# Questions at the surface of a thymidylate kinase

The binder covers a patch of its target made of helices and the loops between them, with oily hollows beside several acidic side chains. The target is thymidylate kinase from Sulfurihydrogenibium sp., an enzyme that phosphorylates dTMP to dTDP. Structures and binding outcomes here all come from a prediction model; none were measured in a laboratory.

Target sequence: MFVVLEGIDGSGKTTLISILNKRISNSIILKENTDFVSEMERNPENAVEIFERFCKERIEFSDKVREYLRLGKTVILDRYFPSSLCYQIGACEERGFDCNGLADVYQKYYPKWLKPDLIFILSTDLQTCIERIKERGELVEENILRKVKECYDSLSDLVDNVYYIEDEKDVFSIIKSIKKV

Starting binder, a 69-residue minibinder: SLEEILKNLSPSQLVLLKMAMYLIKDAIDALEEAKKGGGGEDERDELRRKLERYIRFANYILEKAKERQ

The two are predicted to dock like this:
Amino acid sequence: MFVVLEGIDGSGKTTLISILNKRISNSIILKENTDFVSEMERNPENAVEIFERFCKERIEFSDKVREYLRLGKTVILDRYFPSSLCYQIGACEERGFDCNGLADVYQKYYPKWLKPDLIFILSTDLQTCIERIKERGELVEENILRKVKECYDSLSDLVDNVYYIEDEKDVFSIIKSIKKV
Amino acid sequence: SLEEILKNLSPSQLVLLKMAMYLIKDAIDALEEAKKGGGGEDERDELRRKLERYIRFANYILEKAKERQ
Repeated sequence: MFVVLEGIDGSGKTTLISILNKRISNSIILKENTDFVSEMERNPENAVEIFERFCKERIEFSDKVREYLRLGKTVILDRYFPSSLCYQIGACEERGFDCNGLADVYQKYYPKWLKPDLIFILSTDLQTCIERIKERGELVEENILRKVKECYDSLSDLVDNVYYIEDEKDVFSIIKSIKKV
Repeated sequence: SLEEILKNLSPSQLVLLKMAMYLIKDAIDALEEAKKGGGGEDERDELRRKLERYIRFANYILEKAKERQ
């Protein structure tokens, strides 16, 4: 089973992933290399080119996931293409990334990526997420985070197998309902 | 007006709208192929449901652009 966990910063995703890994037998936590944000900040006019390179690298990452699935593991992936899409869109206007061609690149590569069986999006409200980030002593870019939240809230219209959840009880309820079919 | 709505689309809204247009086109093409191939009603119903979703999303983006006026 290929499971993806998504959510804005401060949503509680790390805690949820830990719970799922402990309770789902024969599971592994994976995470993609995501250094593209730093690279885009240095080269904002090249954002689409940088995005395309990570889209290509995701093809190889998909092969890695397929191998774990073939071995009978459940893969719990900490962020996937929804994160790169939503954070990139949220940053375009605020950071001055050149977003011309993003949709074309996404459409070109999306069919080549392994599709998750389940995408869980933590529905923690924006204000709670902002407060948690501030309580950690971290800087929060509220306008970017709001745009990212809006993107996540609309994602089920664009992407299959998206479920909005509050905690692990919702996750296991959904998994149980799918296994009955 | 539609012209004013289109002028008010942000760069990010244009990206999302374009993605929706690609998905709408793909769903329409798939529905046409399913009609030709004699696909089951369940397959056609799923394609129509996807198409409705994508159209609703495109409308949502346009409504948000109106709110910026």

Two binder helices make the contact. On helix 2, V15, L16, M19 and L23 lie against target residues such as I89, L85, A103, Y106 and L158, while K18 pairs with target D104. On helix 3, Y54 and F57 cover target D157 and L158, and K50 and R53 face target D160. Each round tests substitutions on the reference, the best design so far.

## 1. Round 1: P11L/M19Q

Problem: P11 and M19 both sit on helix 2 of the binder. What happens when P11L and M19Q are made together?

Solution: The pair ranks far worse, and the reference stays. P11 rests on target E93, and M19 fills a pocket formed by target L85, A103 and Y106. The model no longer places the variant confidently, so no new contacts can be read. Putting polar glutamine in an oily pocket is a likely contributor, but the round does not separate the two changes.

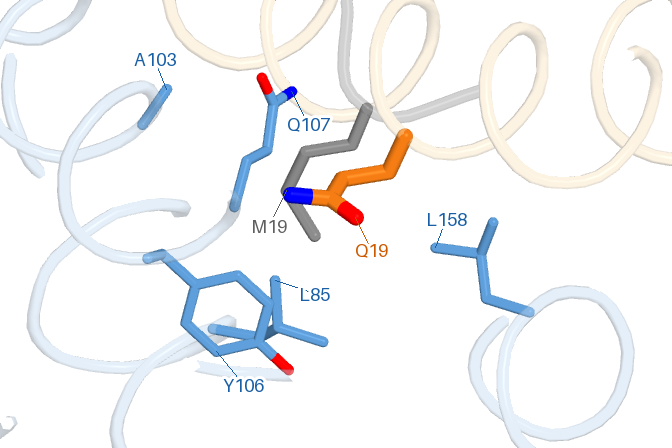
Close-up of M19Q, with the old side chain gray, the new one orange, and target residues L85, A103, Y106, Q107 and L158 blue. These views use one predicted model apiece and draw its polar contacts as dashes; a bond that most other predictions lack is treated as absent in the text.

## 2. Round 2: E43K/Y60K

Problem: Two lysines enter helix 3, as E43K and Y60K. Does the added positive charge help?

Solution: This variant is predicted to bind more tightly, and it becomes the reference. Y60 only grazes target S154, whereas K60 forms a salt bridge with target D157. That new charge pairing probably helps. Residue 43 has no steady target contact before or after, so its share is unknown.

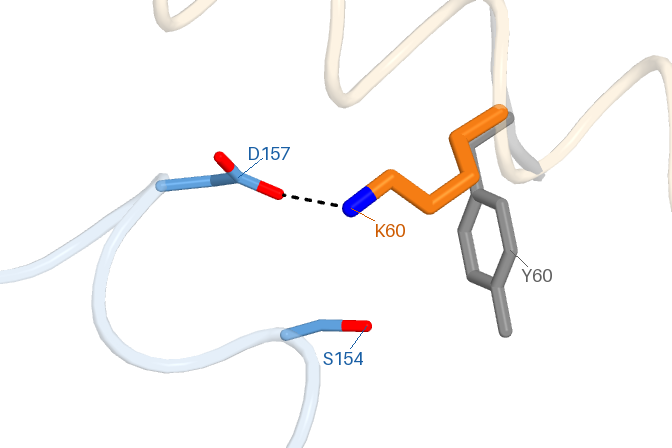
Close-up of Y60K, with target residues S154 and D157.

## 3. Round 3: S12F/M19Q

Problem: S12 is near the start of helix 2, and M19 lies two turns further along. How does the interface respond to S12F with M19Q?

Solution: Affinity is expected to fall, so the reference is kept. S12 hydrogen-bonds to target E93 and touches I89; F12 trades the bond for contacts with I89, G90 and C151. Q19 keeps Y106 but loses L85 and A103. Nearby, S10 loses its bond to E93, V15 its contact with L102, and L16 its contact with I89. The lost polar and oily contacts plausibly outweigh what phenylalanine gains.

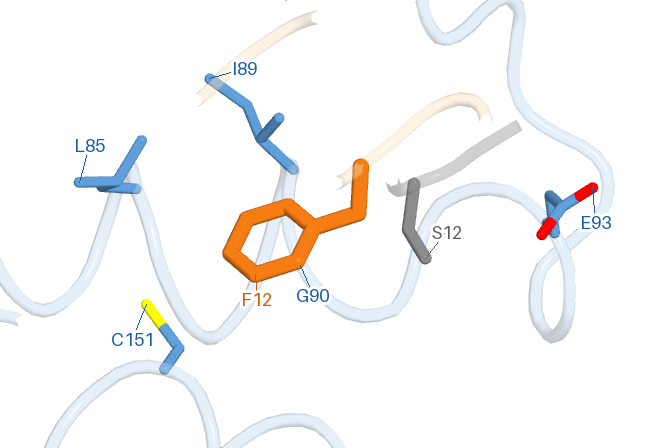
Close-up of S12F, with target residues L85, I89, G90, E93 and C151.

## 4. Round 4: M19D/Y54M

Problem: One substitution falls on each contacting helix: M19D on helix 2 and Y54M on helix 3. Can the interface absorb both?

Solution: It ranks far worse, leaving the reference unchanged. M19 occupies the L85, A103 and Y106 pocket, and Y54 lies on target L158. The variant has no reliable placement. A charged aspartate is poorly suited to an oily pocket, which may explain much of the drop, though Y54M could also contribute.

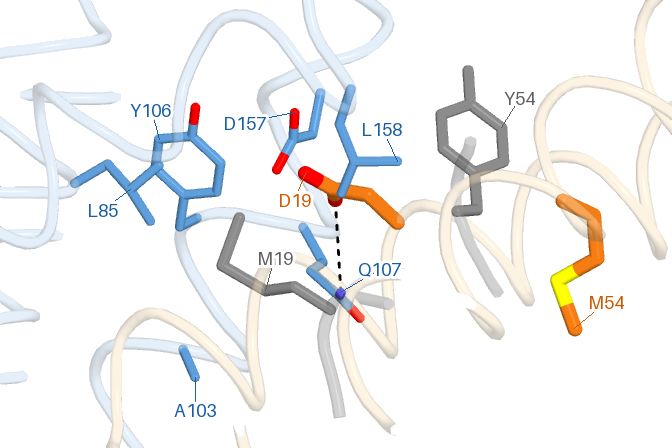
Close-up of M19D and Y54M, with target residues L85, A103, Y106, Q107, D157 and L158.

## 5. Round 5: Y22P/F57M

Problem: Y22 is in the middle of helix 2 and F57 is on helix 3. What follows from Y22P and F57M?

Solution: A large loss of affinity is predicted, and the reference stands. Y22 hydrogen-bonds to target D104 and also covers Q107; F57 lies against S154, D157 and L158. Neither replacement has a trustworthy pose. Proline tends to break helices, so Y22P is a plausible cause, but F57M is not tested alone.

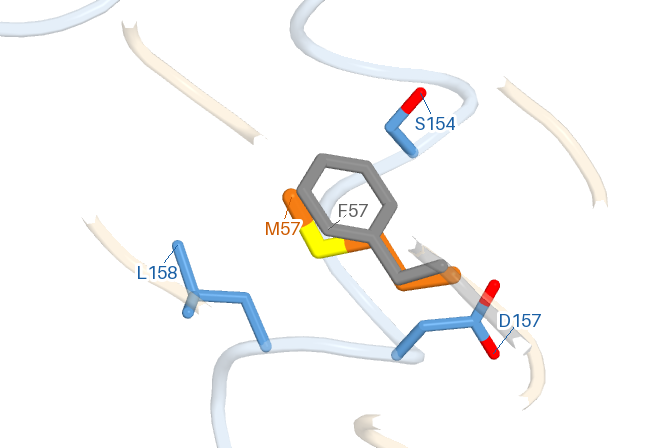
Close-up of F57M, with target residues S154, D157 and L158.

## 6. Round 6: D26E/K60F

Problem: D26E lengthens an acid on helix 2, while K60F swaps a charge for an aromatic ring on helix 3. Where does the balance fall?

Solution: The variant ranks level with the reference, which is retained. D26 bonds to target Q107; the longer E26 reaches both Q107 and Y110. F60, however, loses the salt bridge to D157 and finds no steady partner. V15 gains C99, while S12 loses I89 and R53 loses its bond to the backbone of S156. Gains and losses may simply offset each other.

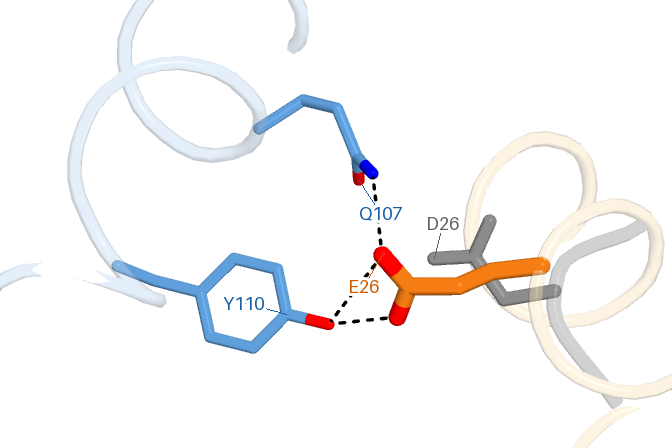
Close-up of D26E, with target residues Q107 and Y110.

## 7. Round 7: M19A/D26W

Problem: On helix 2, M19A shrinks one side chain and D26W greatly enlarges another. Is this exchange of bulk tolerated?

Solution: No; it is expected to reduce affinity severely, and the reference remains. M19 touches target L85, A103 and Y106, and D26 bonds to Q107. The model cannot settle on a pose for the variant. Alanine is probably too small to fill the pocket, and tryptophan cannot replace the acid's charge; their effects remain entangled.

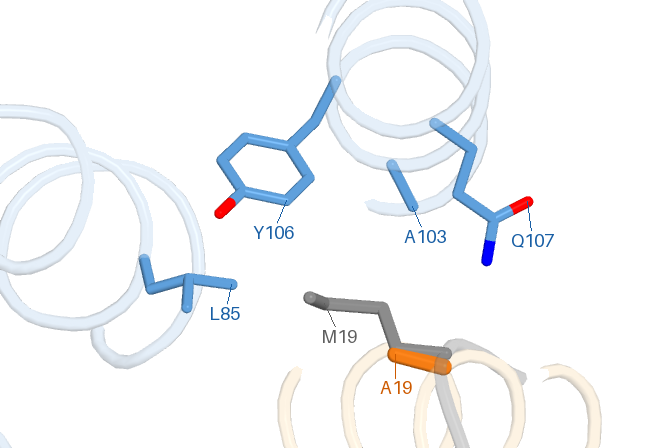
Close-up of M19A, with target residues L85, A103, Y106 and Q107.

## 8. Round 8: L16R/R53M

Problem: L16R puts a charge on helix 2, and R53M takes one off helix 3. What does this do to binding?

Solution: The computed ranking drops a long way, so neither substitution is kept. L16 lies on target I89. R53 forms a salt bridge with D160, bonds to the backbone of S156 and touches D157. No dependable pose survives. Uncharged methionine cannot form that salt bridge, a likely part of the loss, with L16R as a possible second cause.

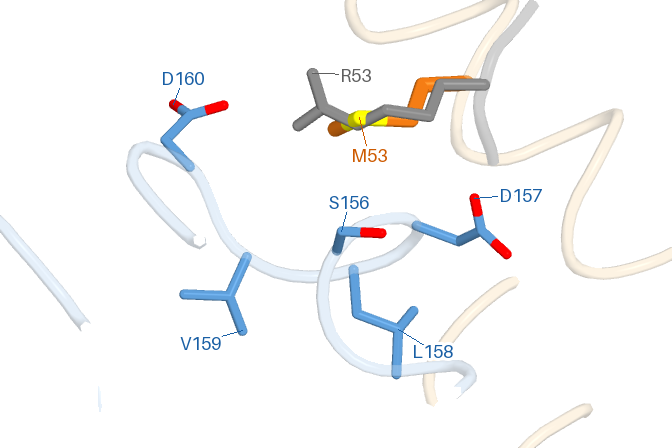
Close-up of R53M, with target residues S156, D157, L158, V159 and D160.

## 9. Round 9: S12D/K18E

Problem: Both changes, S12D and K18E, add negative charge to helix 2. Does this face of the target accept it?

Solution: It ranks far worse, and the reference is untouched. S12 bonds to target E93, and K18 pairs with D104 while resting on A103. The variant's placement is unreliable. Both new acids would face target acids, so repulsion is a reasonable inference, though not one that can be assigned to either position.

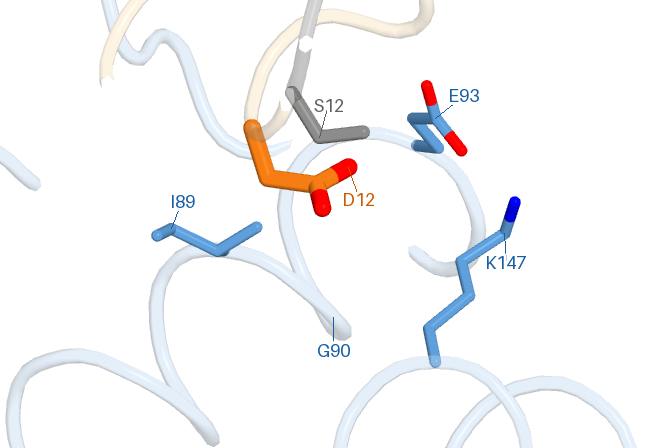
Close-up of S12D, the variant laid onto the earlier design's pose, with target residues I89, G90, E93 and K147.

## 10. Round 10: P11L/S12R

Problem: P11L is tried again, now beside S12R. How does this end of helix 2 behave?

Solution: Tighter binding is predicted, and both substitutions are carried forward. L11 keeps the contact with target E93. R12 touches I89, E150 and C151, and its backbone takes over the hydrogen bond to E93. V15 exchanges L102 for C99, L16 exchanges I89 for L158, and L23 gains Y110. Arginine's positive charge near acidic E150 may help, but the two changes are not separated.

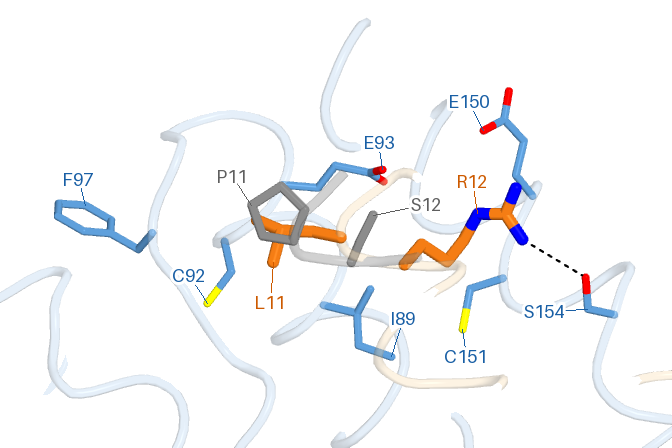
Close-up of S12R and P11L, with target residues I89, C92, E93, F97, E150, C151 and S154.

## 11. Round 11: M19Q/Y22K

Problem: M19Q and Y22K both place polar groups along the middle of helix 2. Will the helix still hold its site?

Solution: A steep fall in affinity is expected, and the reference persists. M19 now touches target L85, A103, Y106 and L158; Y22 covers A103, D104 and Q107 and bonds to D104. The variant yields no confident arrangement. Lysine could in principle attract D104, but it lacks tyrosine's ring, and glutamine is less oily than methionine.

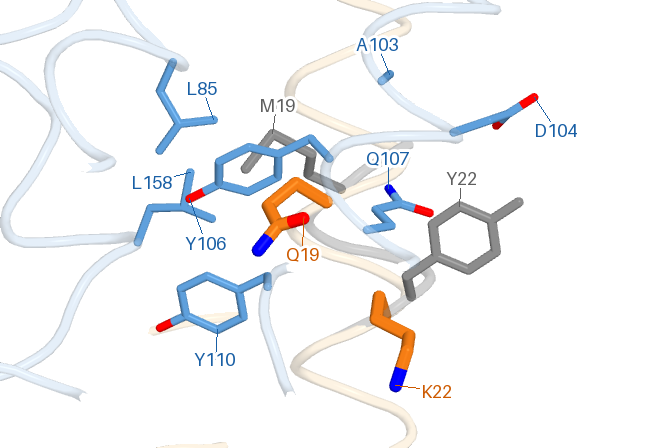
Close-up of M19Q and Y22K, with target residues L85, A103, D104, Y106, Q107, Y110 and L158.

## 12. Round 12: R12G/L14Q

Problem: R12G strips position 12 of its side chain, and L14Q makes a neighbour polar. Is anything lost?

Solution: On balance, no: the variant ranks better and becomes the reference. G12 only brushes target I89 and E93, giving up R12's contacts with E150 and C151 and its backbone bond to E93. Q14, though, hydrogen-bonds to N100, which L14 scarcely meets, and L16 regains I89. The polar match at N100 is a plausible benefit, not an isolated one.

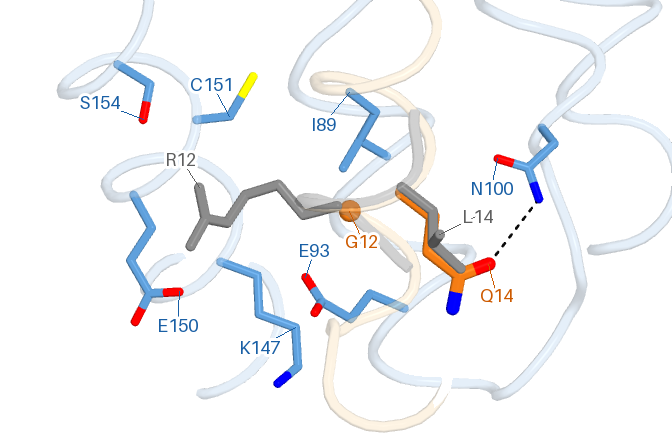
Close-up of R12G and L14Q, with target residues I89, E93, N100, K147, E150, C151 and S154.

## 13. Round 13: L9M/M19Q

Problem: L9 lies in the loop before helix 2. What does L9M do alongside M19Q?

Solution: The pair is predicted to bind far more weakly, and the reference holds. L9 has no steady target contact, whereas M19 touches L85, A103 and Y106. Again the pose is lost. Since L9M swaps one oily residue for another away from the target, M19Q is the likelier culprit, though this is not proven.

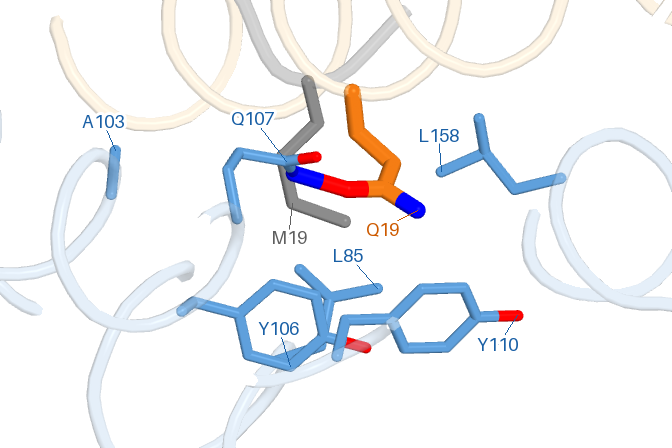
Close-up of M19Q, with target residues L85, A103, Y106, Q107, Y110 and L158.

## 14. Round 14: K18R/F57Y

Problem: K18R keeps a positive charge on helix 2, and F57Y keeps a ring on helix 3. Do such conservative swaps matter?

Solution: The outcome is about even, so the reference is not replaced. R18 touches target N100 and A103 but loses K18's salt bridge with D104. Y57 retains all of F57's contacts, with S154, D157 and L158, and L16 gains C151. Preserving the aromatic ring probably explains why position 57 changes so little.

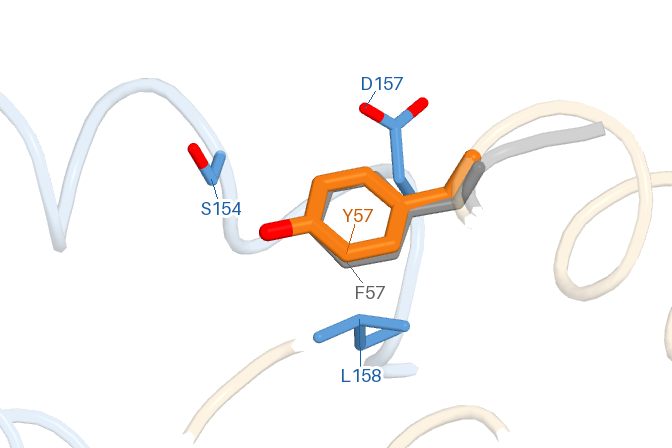
Close-up of F57Y, with target residues S154, D157 and L158.

## 15. Round 15: M19Q/Y54L

Problem: M19Q is paired with Y54L, an oily replacement on helix 3. Does the site hold?

Solution: It holds a pose but ranks worse, and the reference stays. Q19 keeps target Y106 and gains a hydrogen bond to Q107, yet loses L85 and A103. L54 still touches L158, while L16 no longer does. One new polar bond seemingly does not repay the lost oily contact.

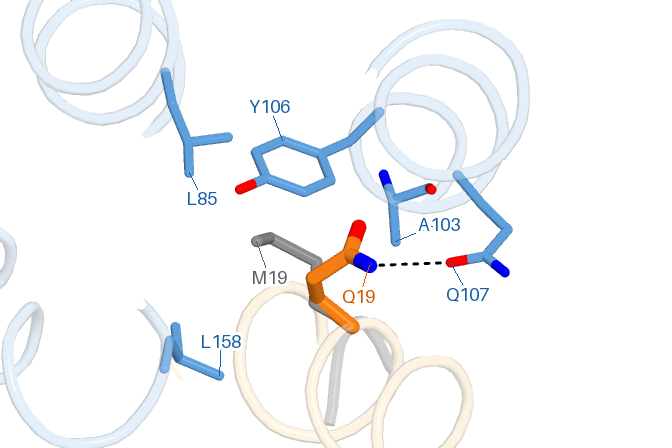
Close-up of M19Q, with target residues L85, A103, Y106, Q107 and L158.

## 16. Round 16: L23Y/D26N

Problem: Near the end of helix 2, L23Y adds a ring and a hydroxyl, while D26N removes a charge. Is that a fair trade?

Solution: Weaker binding is predicted, and the reference is kept. Y23 bonds to target Y106 and touches L158 but gives up Y110. N26 keeps its bond to Q107 and loses the one to Y110; L16 also loses L158. The lost contacts may outweigh the new bond, with no way to apportion blame.

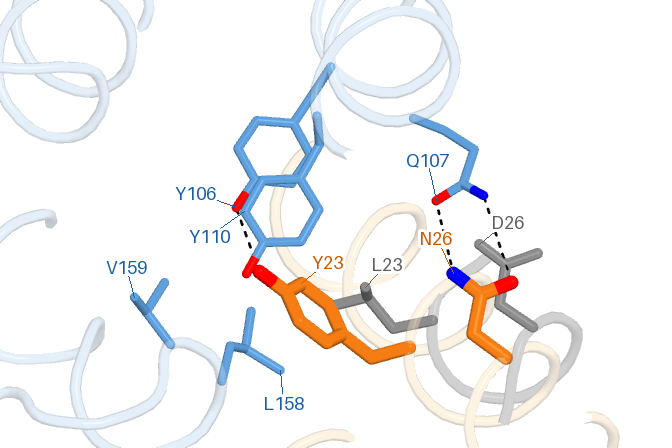
Close-up of L23Y and D26N, with target residues Y106, Q107, Y110, L158 and V159.

## 17. Round 17: M19Y/D26G

Problem: M19Y offers the pocket an aromatic ring, and D26G deletes a side chain. What results?

Solution: The variant ranks far worse and is not adopted. M19 touches target L85, A103 and Y106, and D26 bonds to Q107 and Y110. No confident pose replaces them. Glycine cannot make D26's side-chain bonds, and tyrosine may be too bulky for the pocket; either could matter.

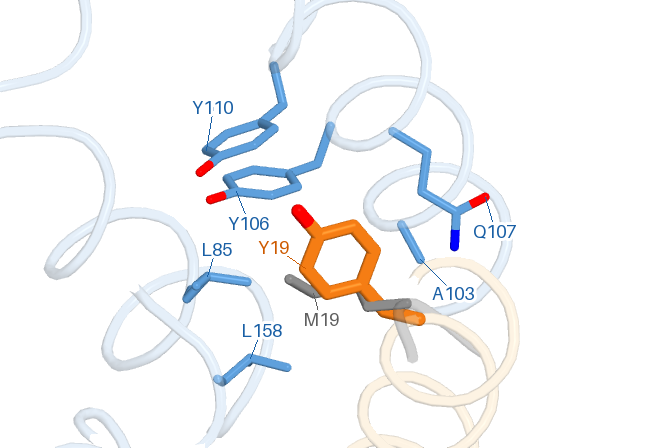
Close-up of M19Y, with target residues L85, A103, Y106, Q107, Y110 and L158.

## 18. Round 18: M19R/A20V

Problem: M19R and A20V are neighbours on helix 2. Can a long, charged side chain stand in for methionine?

Solution: Affinity is expected to drop heavily, and the reference is unchanged. M19 fills the L85, A103 and Y106 pocket; A20 just grazes L158. The variant cannot be placed with confidence. Arginine's charge suits an oily pocket poorly, a probable cause, though A20V is not excluded.

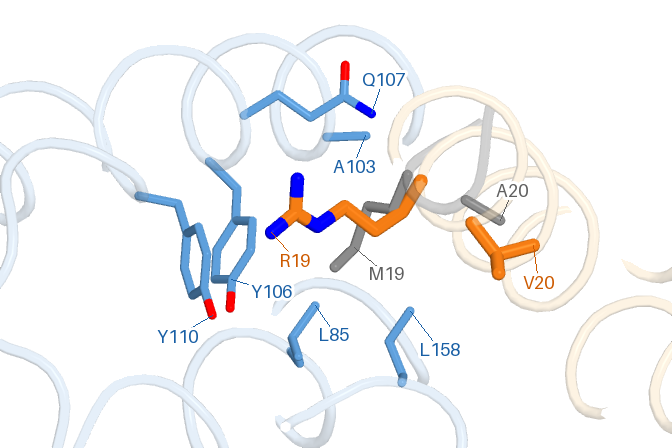
Close-up of M19R and A20V, with target residues L85, A103, Y106, Q107, Y110 and L158.

## What this target wants from a binder

The best design overall is the reference from round 12, which carries P11L, S12G, L14Q, E43K and Y60K and ranks far better than the start.

Final binder: SLEEILKNLSLGQQVLLKMAMYLIKDAIDALEEAKKGGGGEDKRDELRRKLERYIRFANKILEKAKERQ

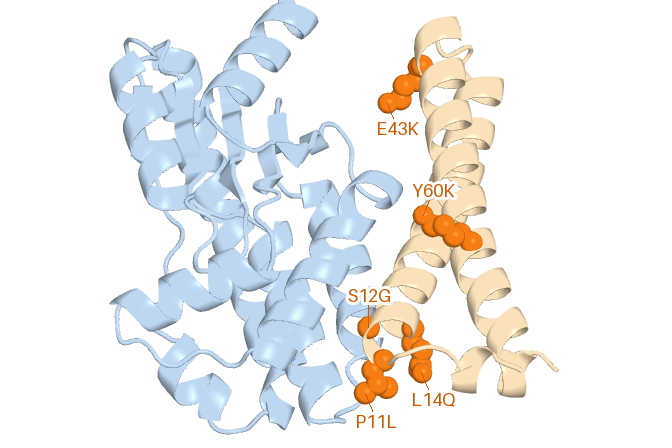
The whole final complex, target pale blue and binder pale orange, with side chains that differ from the start as orange spheres.

The predictions favor methionine at position 19, against target L85, A103 and Y106. Glutamine, aspartate, alanine, tyrosine and arginine all rank worse there, though always alongside another change. V15, L16 and L23 extend this oily strip, and an arginine at 16 is best avoided.

The target's acids call for positive partners: K18 for D104, K50 and R53 for D160, K60 for D157. Arginine at 18 ranks level, and so does phenylalanine at 60 when paired with D26E, so K60's salt bridge seems helpful rather than essential. Added acids facing this surface are a risk; E46 already sits near D160, and no round tests it.

Position 57 favors an aromatic ring, and Y54 is worth keeping on L158. Y22 serves D104 and Q107 together, and proline or lysine there accompanies large losses. An acid at 26 suits Q107 and Y110, whereas asparagine, glycine and tryptophan all appear in weaker variants.

At the start of helix 2, position 12 needs no large side chain, and glutamine at 14 can bond to N100. Because substitutions come in pairs, these preferences are predictions to test one at a time.